Student: The target is a post-transcriptional regulator from Vagococcus carniphilus: MTKISRTKRWLLKSVVKDWLNNLASNGYQGVTENDVWEYLCEYRWKKSSPETIALIKEDIEKMTPNEFFDYQQMKAMMTNDCQNIDDLM

The starting antibody Fv, numbered sequentially along each chain, is: VH: EVQLVESGGNLVQPGGSLRLSCEVSGFTFSSPAMSWVRQAPGQGLEWLSIIILGKFKVYAESVKDRFTISRPDSKNTLYLQMNSLRAEDTGTYFCARAGRGTSYKHGVWGQGTTVTVSS VL: DIQMTQSPSSLSASVGDRVTITCQASQDISNKLNWYQQKPGKAPKLLIYGASNLHTGVSSKFSGSGSGTHFTLTISSLQPEDIATYYCQQSRTYPISFGGGTKVEIK

Predicted structure:
């Protein structure tokens, strides 16, 4: 469930874009704004999000590529059958 | 049992291009994380790139503008397109499967394919 | 980028010796450290992941320890089949990086 309003997403768009631009300059590819919002709303902020725009901005800026990519690997595990599951752990 | 077999290594001239393949067998997951790692003759291991979910790609600085990792259409084949090849790209190229989560352990490796870049 | 420094770069030891190899990270990597063995002409083989966890099918003669920036791999009793180069690899952040390797030989 998305807890971030359309107005807040608009206000935070530049923060997400800056995070993505930093990724691209460091050799990361294939990450879109929607991928970031999915990660934030469905995983990082699943139970609760920061209360203010300033705190949300800080949290996005602290987000590491490893945290994001770990989620993507965890999500891939959840969508696969159980064959070879030992190799994923 | 998962097996990885690389192919496509060859002798090429500087400035040339080459595409490496890694055939994956015994694995039915749609989007495992896969890496390319190389080893120059007599040297250590150098990580080059990883692809996650067939979509998310990361490159080492030394190759990010010249190499492209891909795994099209959930096929059991991983590719490394190498352009603008240099003498320092000479070595054995391994594909490896990376574990999920924070370990990024490479538990399955191919035997490697050899690339030689010289005039 | 995180630089990994292994020491020693090579060593010779007698059969039965306890061998310790070290790996230093340029930044805190928590326990995000893996160890690999590579025998001549072969692909690398995972030994230890997460600093101290033995990978499936690997002999308990291998053990790993450390966290933060200093890590060790120990071979409890060196045997001829352990002649190899050993690599550490950090997985804390991209780019993933390996140590320079430690070549282990028997006297």
């Amino acid at each position: 469930m998305t807890k971030i309003s359309r107005t807040k997403r608009w206000l935070l768009k530049s923060v997400v874009k800056d995070w993505l631009n930093n990724l691209a300059s460091n050799g990361y590819q294939g990450v879109t704004e929607n991928d970031v919002w999915e990660y934030l709303c469905e995983y990082r902020w699943k139970k609760s999000s920061p209360e203010t725009i300033a705190l949300i901005k800080e949290d996005i800026e602290k987000m590491t590529p490893n945290e994001f990519f770990d989620y993507q690997q965890m999500k891939a595990m959840m969508t696969n059958d159980c064959q070879n599951i030992d190799d994923l752990m | 049992e998962v097996q990885l077999v690389e192919s496509g290594g060859n002798l090429v001239q500087p400035g040339g291009s080459l595409r490496l393949s890694c055939e994956v067998s015994g694995f039915t997951f749609s989007s495992p994380a896969m890496s390319w790692v190389r080893q120059a003759p007599g040297q250590g291991l150098e990580w080059l790139s990883i692809i996650i979910l067939g979509k998310f790609k990361v490159y080492a600085e030394s190759v990010k503008d010249r190499f492209t990792i891909s795994r099209p259409d959930s096929k059991n084949t991983l590719y490394l397109q190498m352009n603008s090849l240099r003498a320092e790209d000479t070595g054995t190229y391994f594909c490896a499967r990376a574990g999920r989560g924070t370990s990024y352990k490479h538990g399955v490796w191919g035997q490697g394919t050899t690339v030689t870049v010289s005039s | 980028d995180i630089q990994m420094t292994q020491s020693p770069s090579s060593l010779s030891a007698s059969v039965g010796d306890r061998v310790t190899i070290t790996c230093q990270a340029s930044q805190d990597i928590s326990n995000k450290l893996n160890w690999y063995q590579q025998k001549p002409g072969k692909a690398p083989k995972l030994l230890i992941y997460g600093a101290s966890n033995l990978h499936t099918g690997v002999s308990s003669k291998f053990s790993g320890s450390g966290s933060g920036t200093h890590f060790t791999l120990t071979i409890s009793s060196l045997q001829p089949e352990d002649i190899a180069t050993y690599y550490c690899q950090q997985s804390r952040t991209y780019p993933i990086s390996f140590g320079g390797g430690t070549k282990v030989e028997i006297k």

Tutor: All the structures and binding outcomes here are computed predictions, not measurements.

Student: The first design changes heavy-chain lysine 57 to arginine. Lys57 makes a backbone-to-backbone hydrogen bond with target Gln29. Does binding survive intact?

Tutor: Yes, it is predicted to stay intact. Arg57 keeps the bond, which needs no particular side chain, and also rests against Gln29. With no clear gain, the starting design remains the incumbent, our best so far.

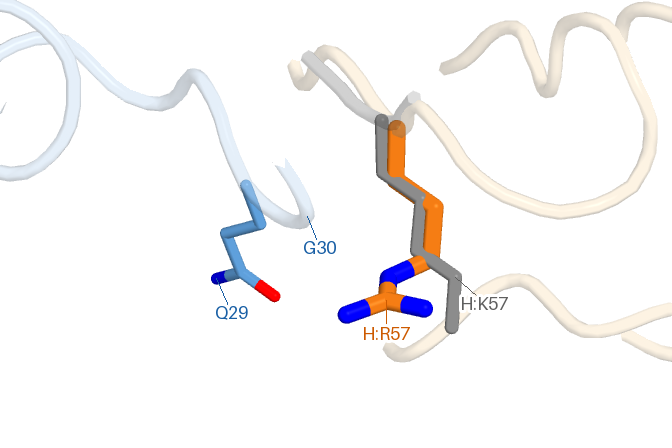
Heavy-chain lysine 57 to arginine beside target Gln29 and Gly30, with the old side chain gray, the new one orange and the target blue. Each close-up shows one of several predicted models, with close polar atoms joined by dashes; the text follows the consensus of the predictions, so the two can differ.

Student: Light-chain Arg92 hydrogen-bonds through its backbone to target Asn66. Does changing arginine 92 to asparagine reduce affinity?

Tutor: No, predicted affinity stays about as it is. Asn92 makes the same backbone bond, which may explain the tolerance. Heavy-chain Tyr104 loses its hydrogen bond to target Asp70 at no evident cost.

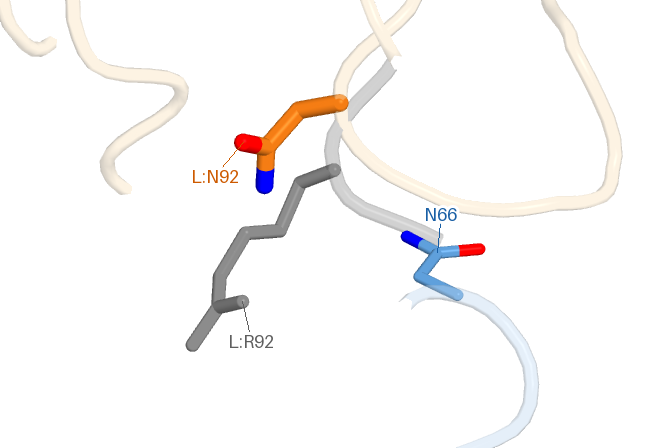
Light-chain arginine 92 to asparagine, beside target Asn66.

Student: Heavy-chain Phe29 lies against target Asn80, Cys82 and Gln83. Does phenylalanine 29 to tyrosine bring stronger binding?

Tutor: No, modeled binding matches the incumbent's. Tyr29 only grazes target Gln83, so the original packing probably contributes little.

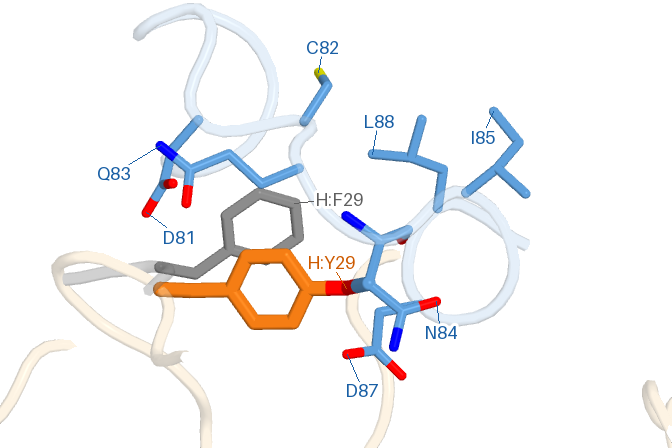
Heavy-chain phenylalanine 29 to tyrosine, near target Asp81, Cys82 and Gln83.

Student: One design combines heavy-chain glycine 26 to glutamate, isoleucine 52 to glutamine, glycine 99 to serine and glycine 101 to threonine. Gly26 has no stable contact, and Ile52 sits against target Gln72 and Gln73. That Gln73 also bonds to the backbone of Gly99 and brushes Gly101. Gain, loss, or wash?

Tutor: A predicted loss. Gln52 and the Thr101 backbone bond to target Gln73, and Thr101 to the backbone of target Met89, but Ser99 loses its backbone bond and Glu26 stays unengaged. Heavy-chain Val58 and light-chain Tyr94 both come off target Phe69. The new polar contacts may not repay that lost hydrophobic packing, though no single mutation can be blamed.

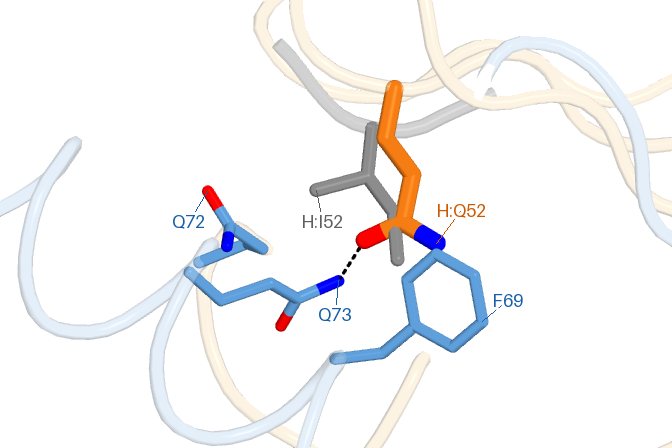
Heavy-chain isoleucine 52 to glutamine, with target Phe69, Gln72 and Gln73.

Student: Heavy-chain Arg100 leans on target Met77. If the incumbent acquires arginine 100 to valine, which way does binding move?

Tutor: Probably nowhere, as the prediction is flat. The short valine just reaches target Gln73, and heavy-chain Gly99 loses its bond to that residue. Neither this bond nor the Met77 contact seems essential.

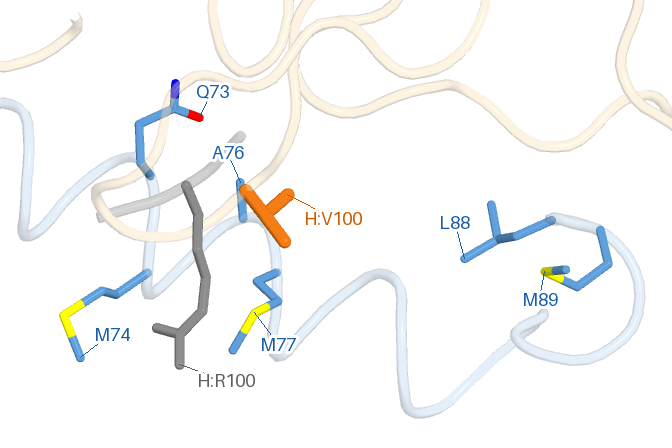
Heavy-chain arginine 100 to valine, near target Gln73 and Met77.

Student: Next come heavy-chain lysine 57 to glutamine, glycine 99 to glutamate, tyrosine 104 to isoleucine and lysine 105 to arginine. The backbones of Lys57 and Gly99 bond to target Gln29 and Gln73 respectively. Tyr104 bonds to target Asp70 and touches Gln73, while Lys105 has no lasting contact. Does binding survive all that?

Tutor: Yes, it is expected to hold level. Gln57 keeps the backbone bond and lies against target Gln29, Glu99 and Ile104 merely skim target Gln73, and Arg105 stays free. This suggests that the old contacts at 99 and 104, in CDR-H3, are dispensable.

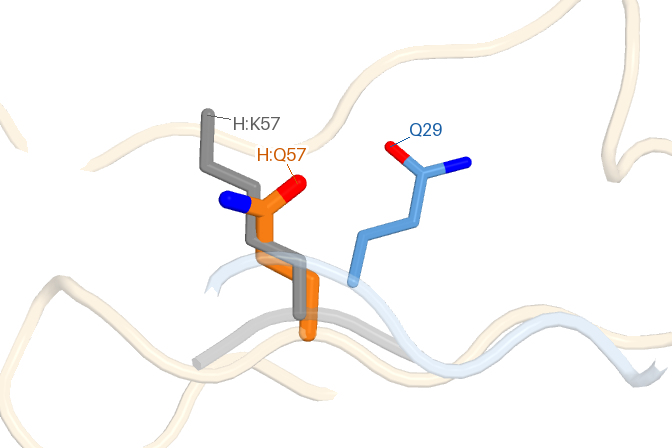
Heavy-chain lysine 57 to glutamine, beside target Gln29.

Student: Does heavy-chain lysine 57 to histidine, at that same backbone pairing with target Gln29, reduce affinity?

Tutor: Yes, it reduces predicted affinity. The pairing persists, but heavy-chain Ile52, Val58 and Gly99 lose contacts with target Gln72, Phe69 and Gln73 respectively. Perhaps the ring suits this position less than flexible lysine, arginine or glutamine, although its own contacts don't explain the drop.

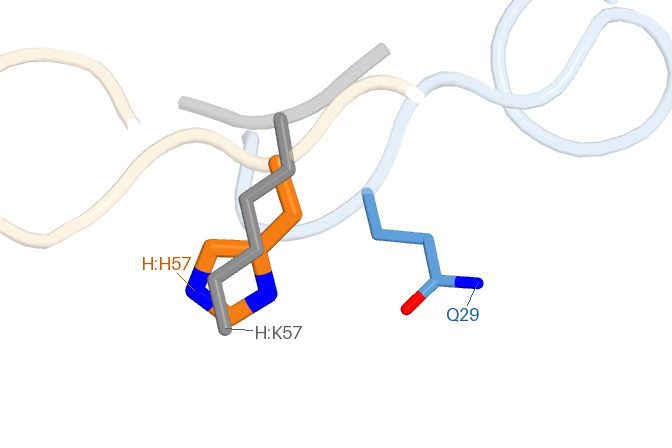
Heavy-chain lysine 57 to histidine, beside target Gln29.

Student: Now take heavy-chain phenylalanine 27 to valine, leucine 53 to threonine and phenylalanine 56 to leucine, plus light-chain threonine 93 to isoleucine. Phe27 has no regular partner, Leu53 covers target Gln72 and Ala76, and Thr93 brushes target Asn66. Phe56 nestles among target Gly30, Val31, Asp35, Phe68, Phe69 and Gln72. Is binding stronger than the incumbent's?

Tutor: No, computed binding weakens. Leu56 no longer packs against target Asp35 or Phe68, and Thr53 hardly reaches target Ala76, while contacts at 27 and 93 are unchanged. The smaller CDR-H2 side chains probably fill this surface less well, but their effects can't be separated.

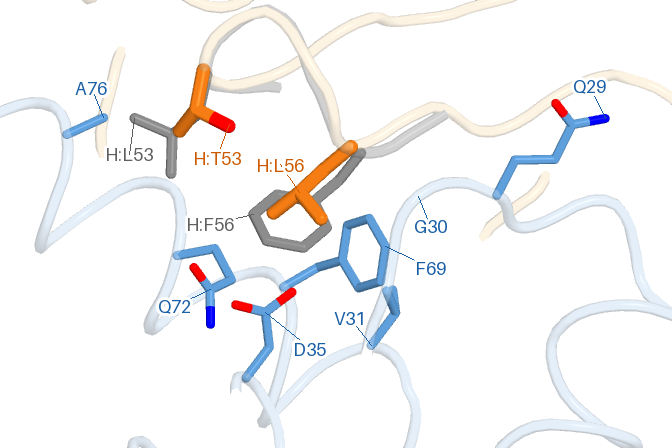
Heavy-chain phenylalanine 56 to leucine and leucine 53 to threonine, with target Val31, Asp35, Phe69, Gln72 and Ala76.

Student: A quick check on heavy-chain phenylalanine 29 to arginine, replacing the ring against target Asn80, Cys82 and Gln83: gain, loss, or wash?

Tutor: A wash, by prediction. Arg29 has no consistent contact with the target, which again suggests that this patch adds little.

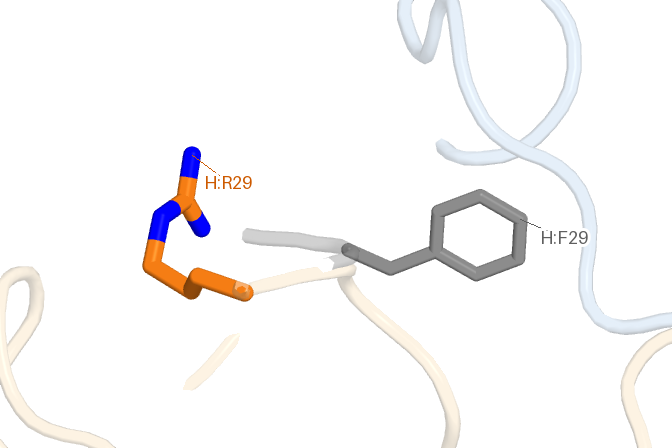
Heavy-chain phenylalanine 29 to arginine, with the old binder overlaid on the new pose and no target residue near enough to draw.

Student: Suppose heavy-chain Arg100, resting on target Met77, keeps its charge. Where does arginine 100 to lysine move binding?

Tutor: Most likely nowhere, according to the model. Lys100 touches target Met77, Asp87 and Leu88 and hydrogen-bonds to the backbones of Met77 and Asp87. Extra contacts need not help, perhaps because they replace equally good ones with water.

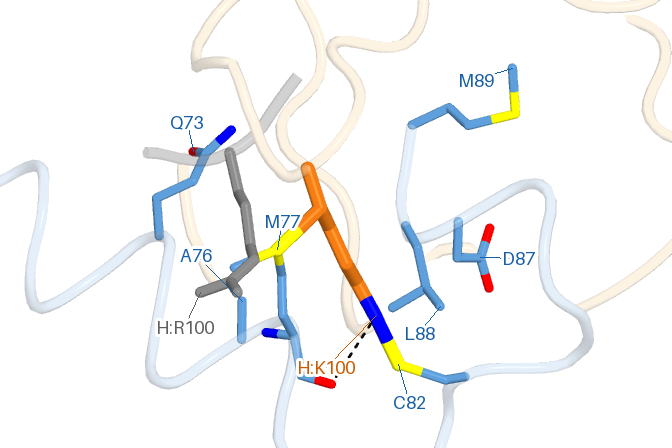
Heavy-chain arginine 100 to lysine, with target Met77, Asp87 and Leu88.

Student: And does binding survive heavy-chain arginine 100 to leucine, at the same contact with target Met77?

Tutor: Yes, predicted binding is intact. Leu100 settles against target Gln73 and Leu88, pairing backbones with the latter, so the position appears permissive. The contacts lost elsewhere are those also lost with heavy-chain His57, which warns against blaming them for that earlier result.

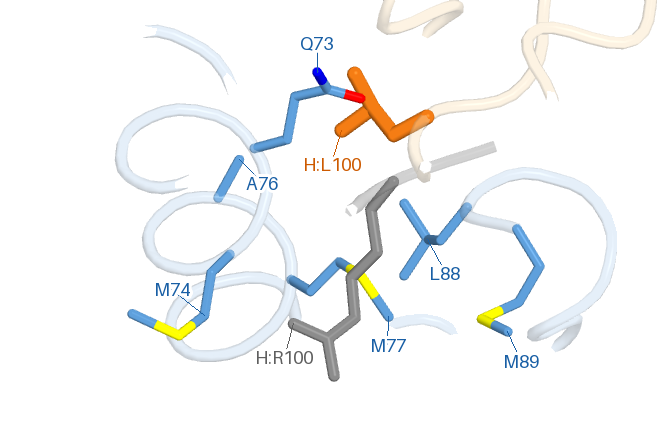
Heavy-chain arginine 100 to leucine, with target Gln73, Met77 and Leu88.

Student: Another design has heavy-chain phenylalanine 56 to tyrosine, lysine 57 to arginine, valine 58 to isoleucine and tyrosine 104 to isoleucine. Phe56 fills its pocket by target Asp35 and Gln72, and Lys57 pairs with target Gln29. Val58 meets target Tyr28 and Phe69, and Tyr104 engages target Asp70 and Gln73. Do these mutations reduce affinity?

Tutor: No, they raise predicted affinity, and all four carry forward in a new incumbent. Tyr56 retains the ring's packing and adds hydrogen bonds to target Asp35 and Gln72. Arg57 and Ile58 keep their predecessors' contacts, Ile104 only grazes target Asn66, and heavy-chain Arg100 gains a salt bridge to target Asp70. A hydroxyl satisfying the pocket's polar groups is a plausible cause, especially as Arg57 alone is neutral, but no design isolates it.

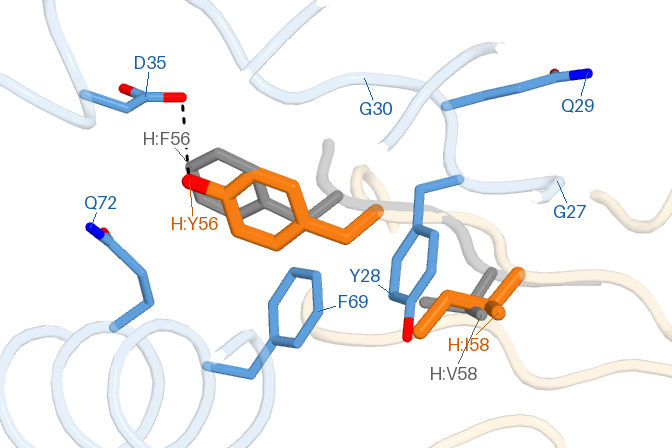
Heavy-chain phenylalanine 56 to tyrosine and valine 58 to isoleucine, with target Tyr28, Asp35, Phe69 and Gln72.

Student: From there, consider heavy-chain lysine 55 to tyrosine, arginine 57 to serine, arginine 100 to serine and lysine 105 to isoleucine. Lys55 and Arg100 form salt bridges with target Asp35 and Asp70 respectively, Arg57 pairs with target Gln29, and Lys105 now touches target Met89. Does stronger binding result?

Tutor: No, it is predicted to weaken. Tyr55 and Ser100 make only glancing contacts and the salt bridges vanish, while Ser57 and Ile105 keep the old contacts. Light-chain Tyr94 also leaves target Phe69. Removing so much positive charge near an acidic surface probably hurts, though each mutation's share is unknown.

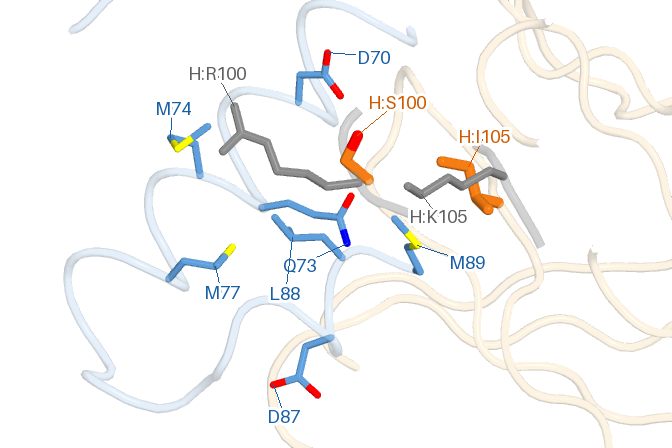
Heavy-chain arginine 100 to serine and lysine 105 to isoleucine, with target Asp70, Gln73, Leu88 and Met89.

Student: Light-chain Tyr94 lies against target Tyr28 and Phe69. Is tyrosine 94 to arginine a gain, a loss, or a wash?

Tutor: A computed gain, and this becomes the incumbent. Arg94 still lies on target Phe69, forms a salt bridge with target Asp70 and hydrogen-bonds to target Asn66 and Gln73. Its backbone bonds to target Tyr28 and Asn66. The pose shifts, and heavy-chain Arg100 gives up its own bridge to Asp70. Arginine likely fits because its long stem can cover the aromatic ring while its charged tip reaches the polar neighbors.

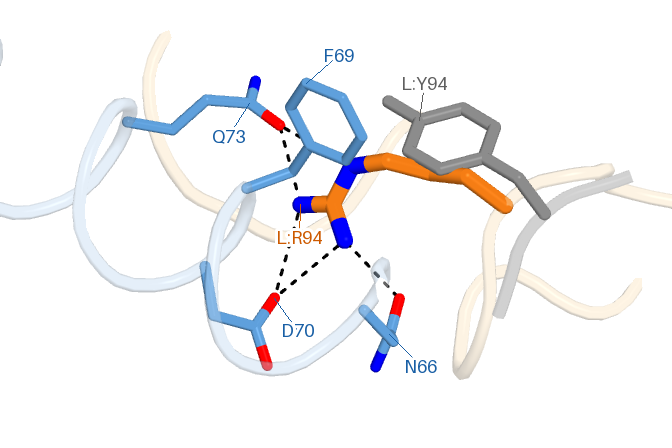
Light-chain tyrosine 94 to arginine, with the old binder overlaid on the new pose, near target Asn66, Phe69, Asp70 and Gln73.

Student: Imagine heavy-chain tyrosine 56 to phenylalanine, arginine 57 to lysine and isoleucine 58 to valine, with light-chain arginine 94 to tyrosine. Tyr56 bonds to target Asp35 and Gln72, Arg57 pairs with target Gln29, Ile58 covers target Tyr28 and Phe69, and Arg94 holds the network around target Asp70. Which way does binding move?

Tutor: Far downward, in the prediction. The pose shifts, and although much of the packing survives, Phe56 lacks the hydroxyl's bonds and Tyr94 lacks the salt bridge and side-chain hydrogen bonds. These reversions suggest that the polar contacts matter greatly as a group.

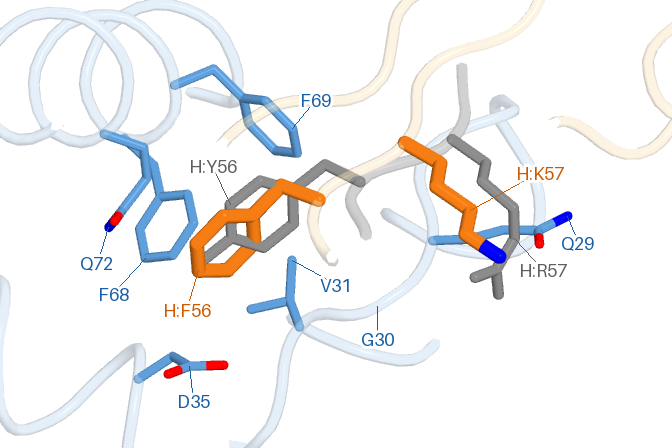
Heavy-chain tyrosine 56 to phenylalanine and arginine 57 to lysine, with target Gln29, Asp35, Phe69 and Gln72.

Student: In the incumbent, heavy-chain Phe29 no longer has a stable target contact. Does binding survive phenylalanine 29 to serine?

Tutor: Yes, modeled binding is about the same. Ser29 is equally unengaged, consistent with this position's earlier tolerance. Heavy-chain Lys105 picks up target Met89 without apparent benefit.

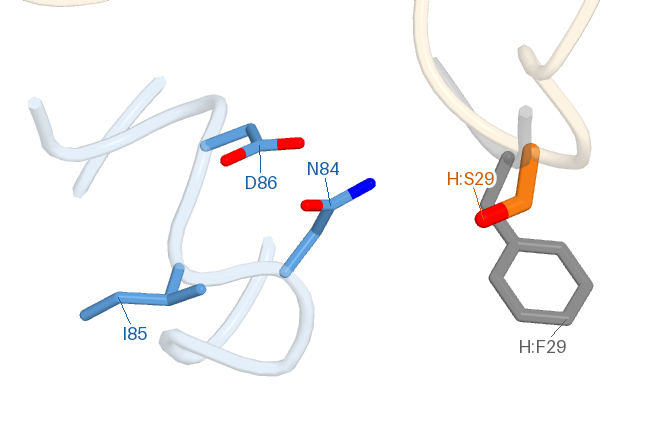
Heavy-chain phenylalanine 29 to serine, near target Asn84, Ile85 and Asp86.

Student: Light-chain His55 also lacks a regular target partner. Does histidine 55 to phenylalanine reduce affinity?

Tutor: No, expected affinity is essentially unchanged, and the incumbent stays. Phe55 reaches Met89, the target's terminal residue, which may be too mobile to offer much grip.

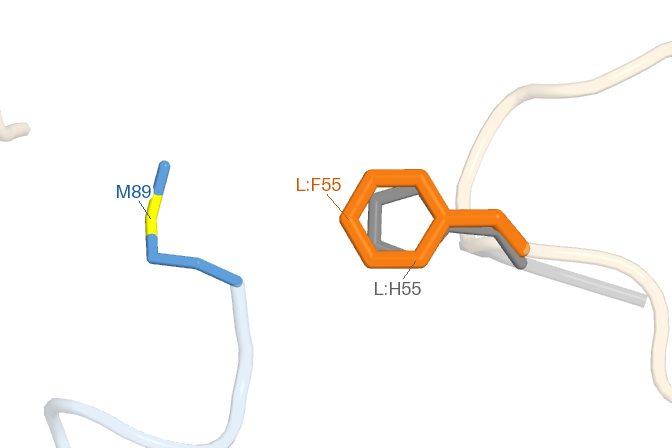
Light-chain histidine 55 to phenylalanine, beside target Met89.

Student: Take heavy-chain phenylalanine 29 to arginine, isoleucine 52 to aspartate and tyrosine 56 to serine, with light-chain arginine 94 to histidine. Phe29 is free, Ile52 touches target Gln73, Tyr56 fills the pocket by target Asp35, and Arg94 bridges to target Asp70. Does this bind more strongly than the incumbent?

Tutor: No, predicted binding is far weaker. The binder can't be placed reliably on the target, so the new contacts are unknown. Losing the ring at 56 and the arginine at 94 while adding negative charge could explain it, but that is inference.

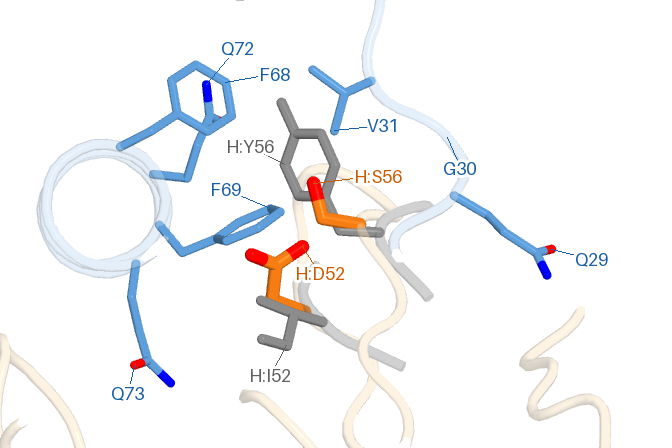
Heavy-chain tyrosine 56 to serine and isoleucine 52 to aspartate, with target Val31, Phe68, Phe69, Gln72 and Gln73.

Student: Which design is best overall?

Tutor: The one carrying heavy-chain Tyr56, Arg57, Ile58 and Ile104 with light-chain Arg94. It has a confidently modeled interface and is predicted to bind far better than the start: VH: EVQLVESGGNLVQPGGSLRLSCEVSGFTFSSPAMSWVRQAPGQGLEWLSIIILGKYRIYAESVKDRFTISRPDSKNTLYLQMNSLRAEDTGTYFCARAGRGTSIKHGVWGQGTTVTVSS VL: DIQMTQSPSSLSASVGDRVTITCQASQDISNKLNWYQQKPGKAPKLLIYGASNLHTGVSSKFSGSGSGTHFTLTISSLQPEDIATYYCQQSRTRPISFGGGTKVEIK

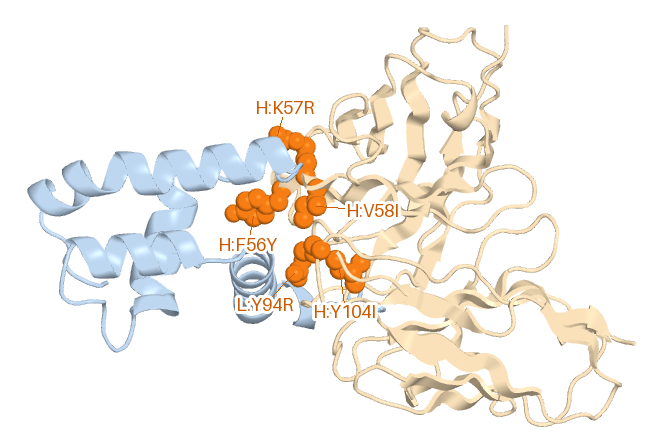
The whole final complex, with the target pale blue, the binder pale orange and side chains that differ from the start as orange spheres.

Student: So what does this target want from a binder?

Tutor: The predictions favor packing around target Phe69, supplied by CDR-H2 and CDR-L3, together with partners for target Asp35 and Asp70. The clearest preference is arginine at light-chain 94, the only mutation that helps on its own. At heavy-chain 56 they favor an aromatic ring, probably tyrosine for its hydrogen bonds. Around it, the best design keeps hydrophobic side chains at heavy-chain 52, 53 and 58, and heavy-chain Lys55 opposite target Asp35. The backbones of heavy-chain 57 and 59 pair with target Gln29 and Gly27.

Heavy-chain 29 tolerates varied side chains, as does 100 in the starting design, and extra contacts with the target's tail bring no predicted gain. The predictions disfavor histidine at heavy-chain 57, along with combinations that shrink heavy-chain 56, make heavy-chain 52 polar or strip away positive charge facing the target's aspartates.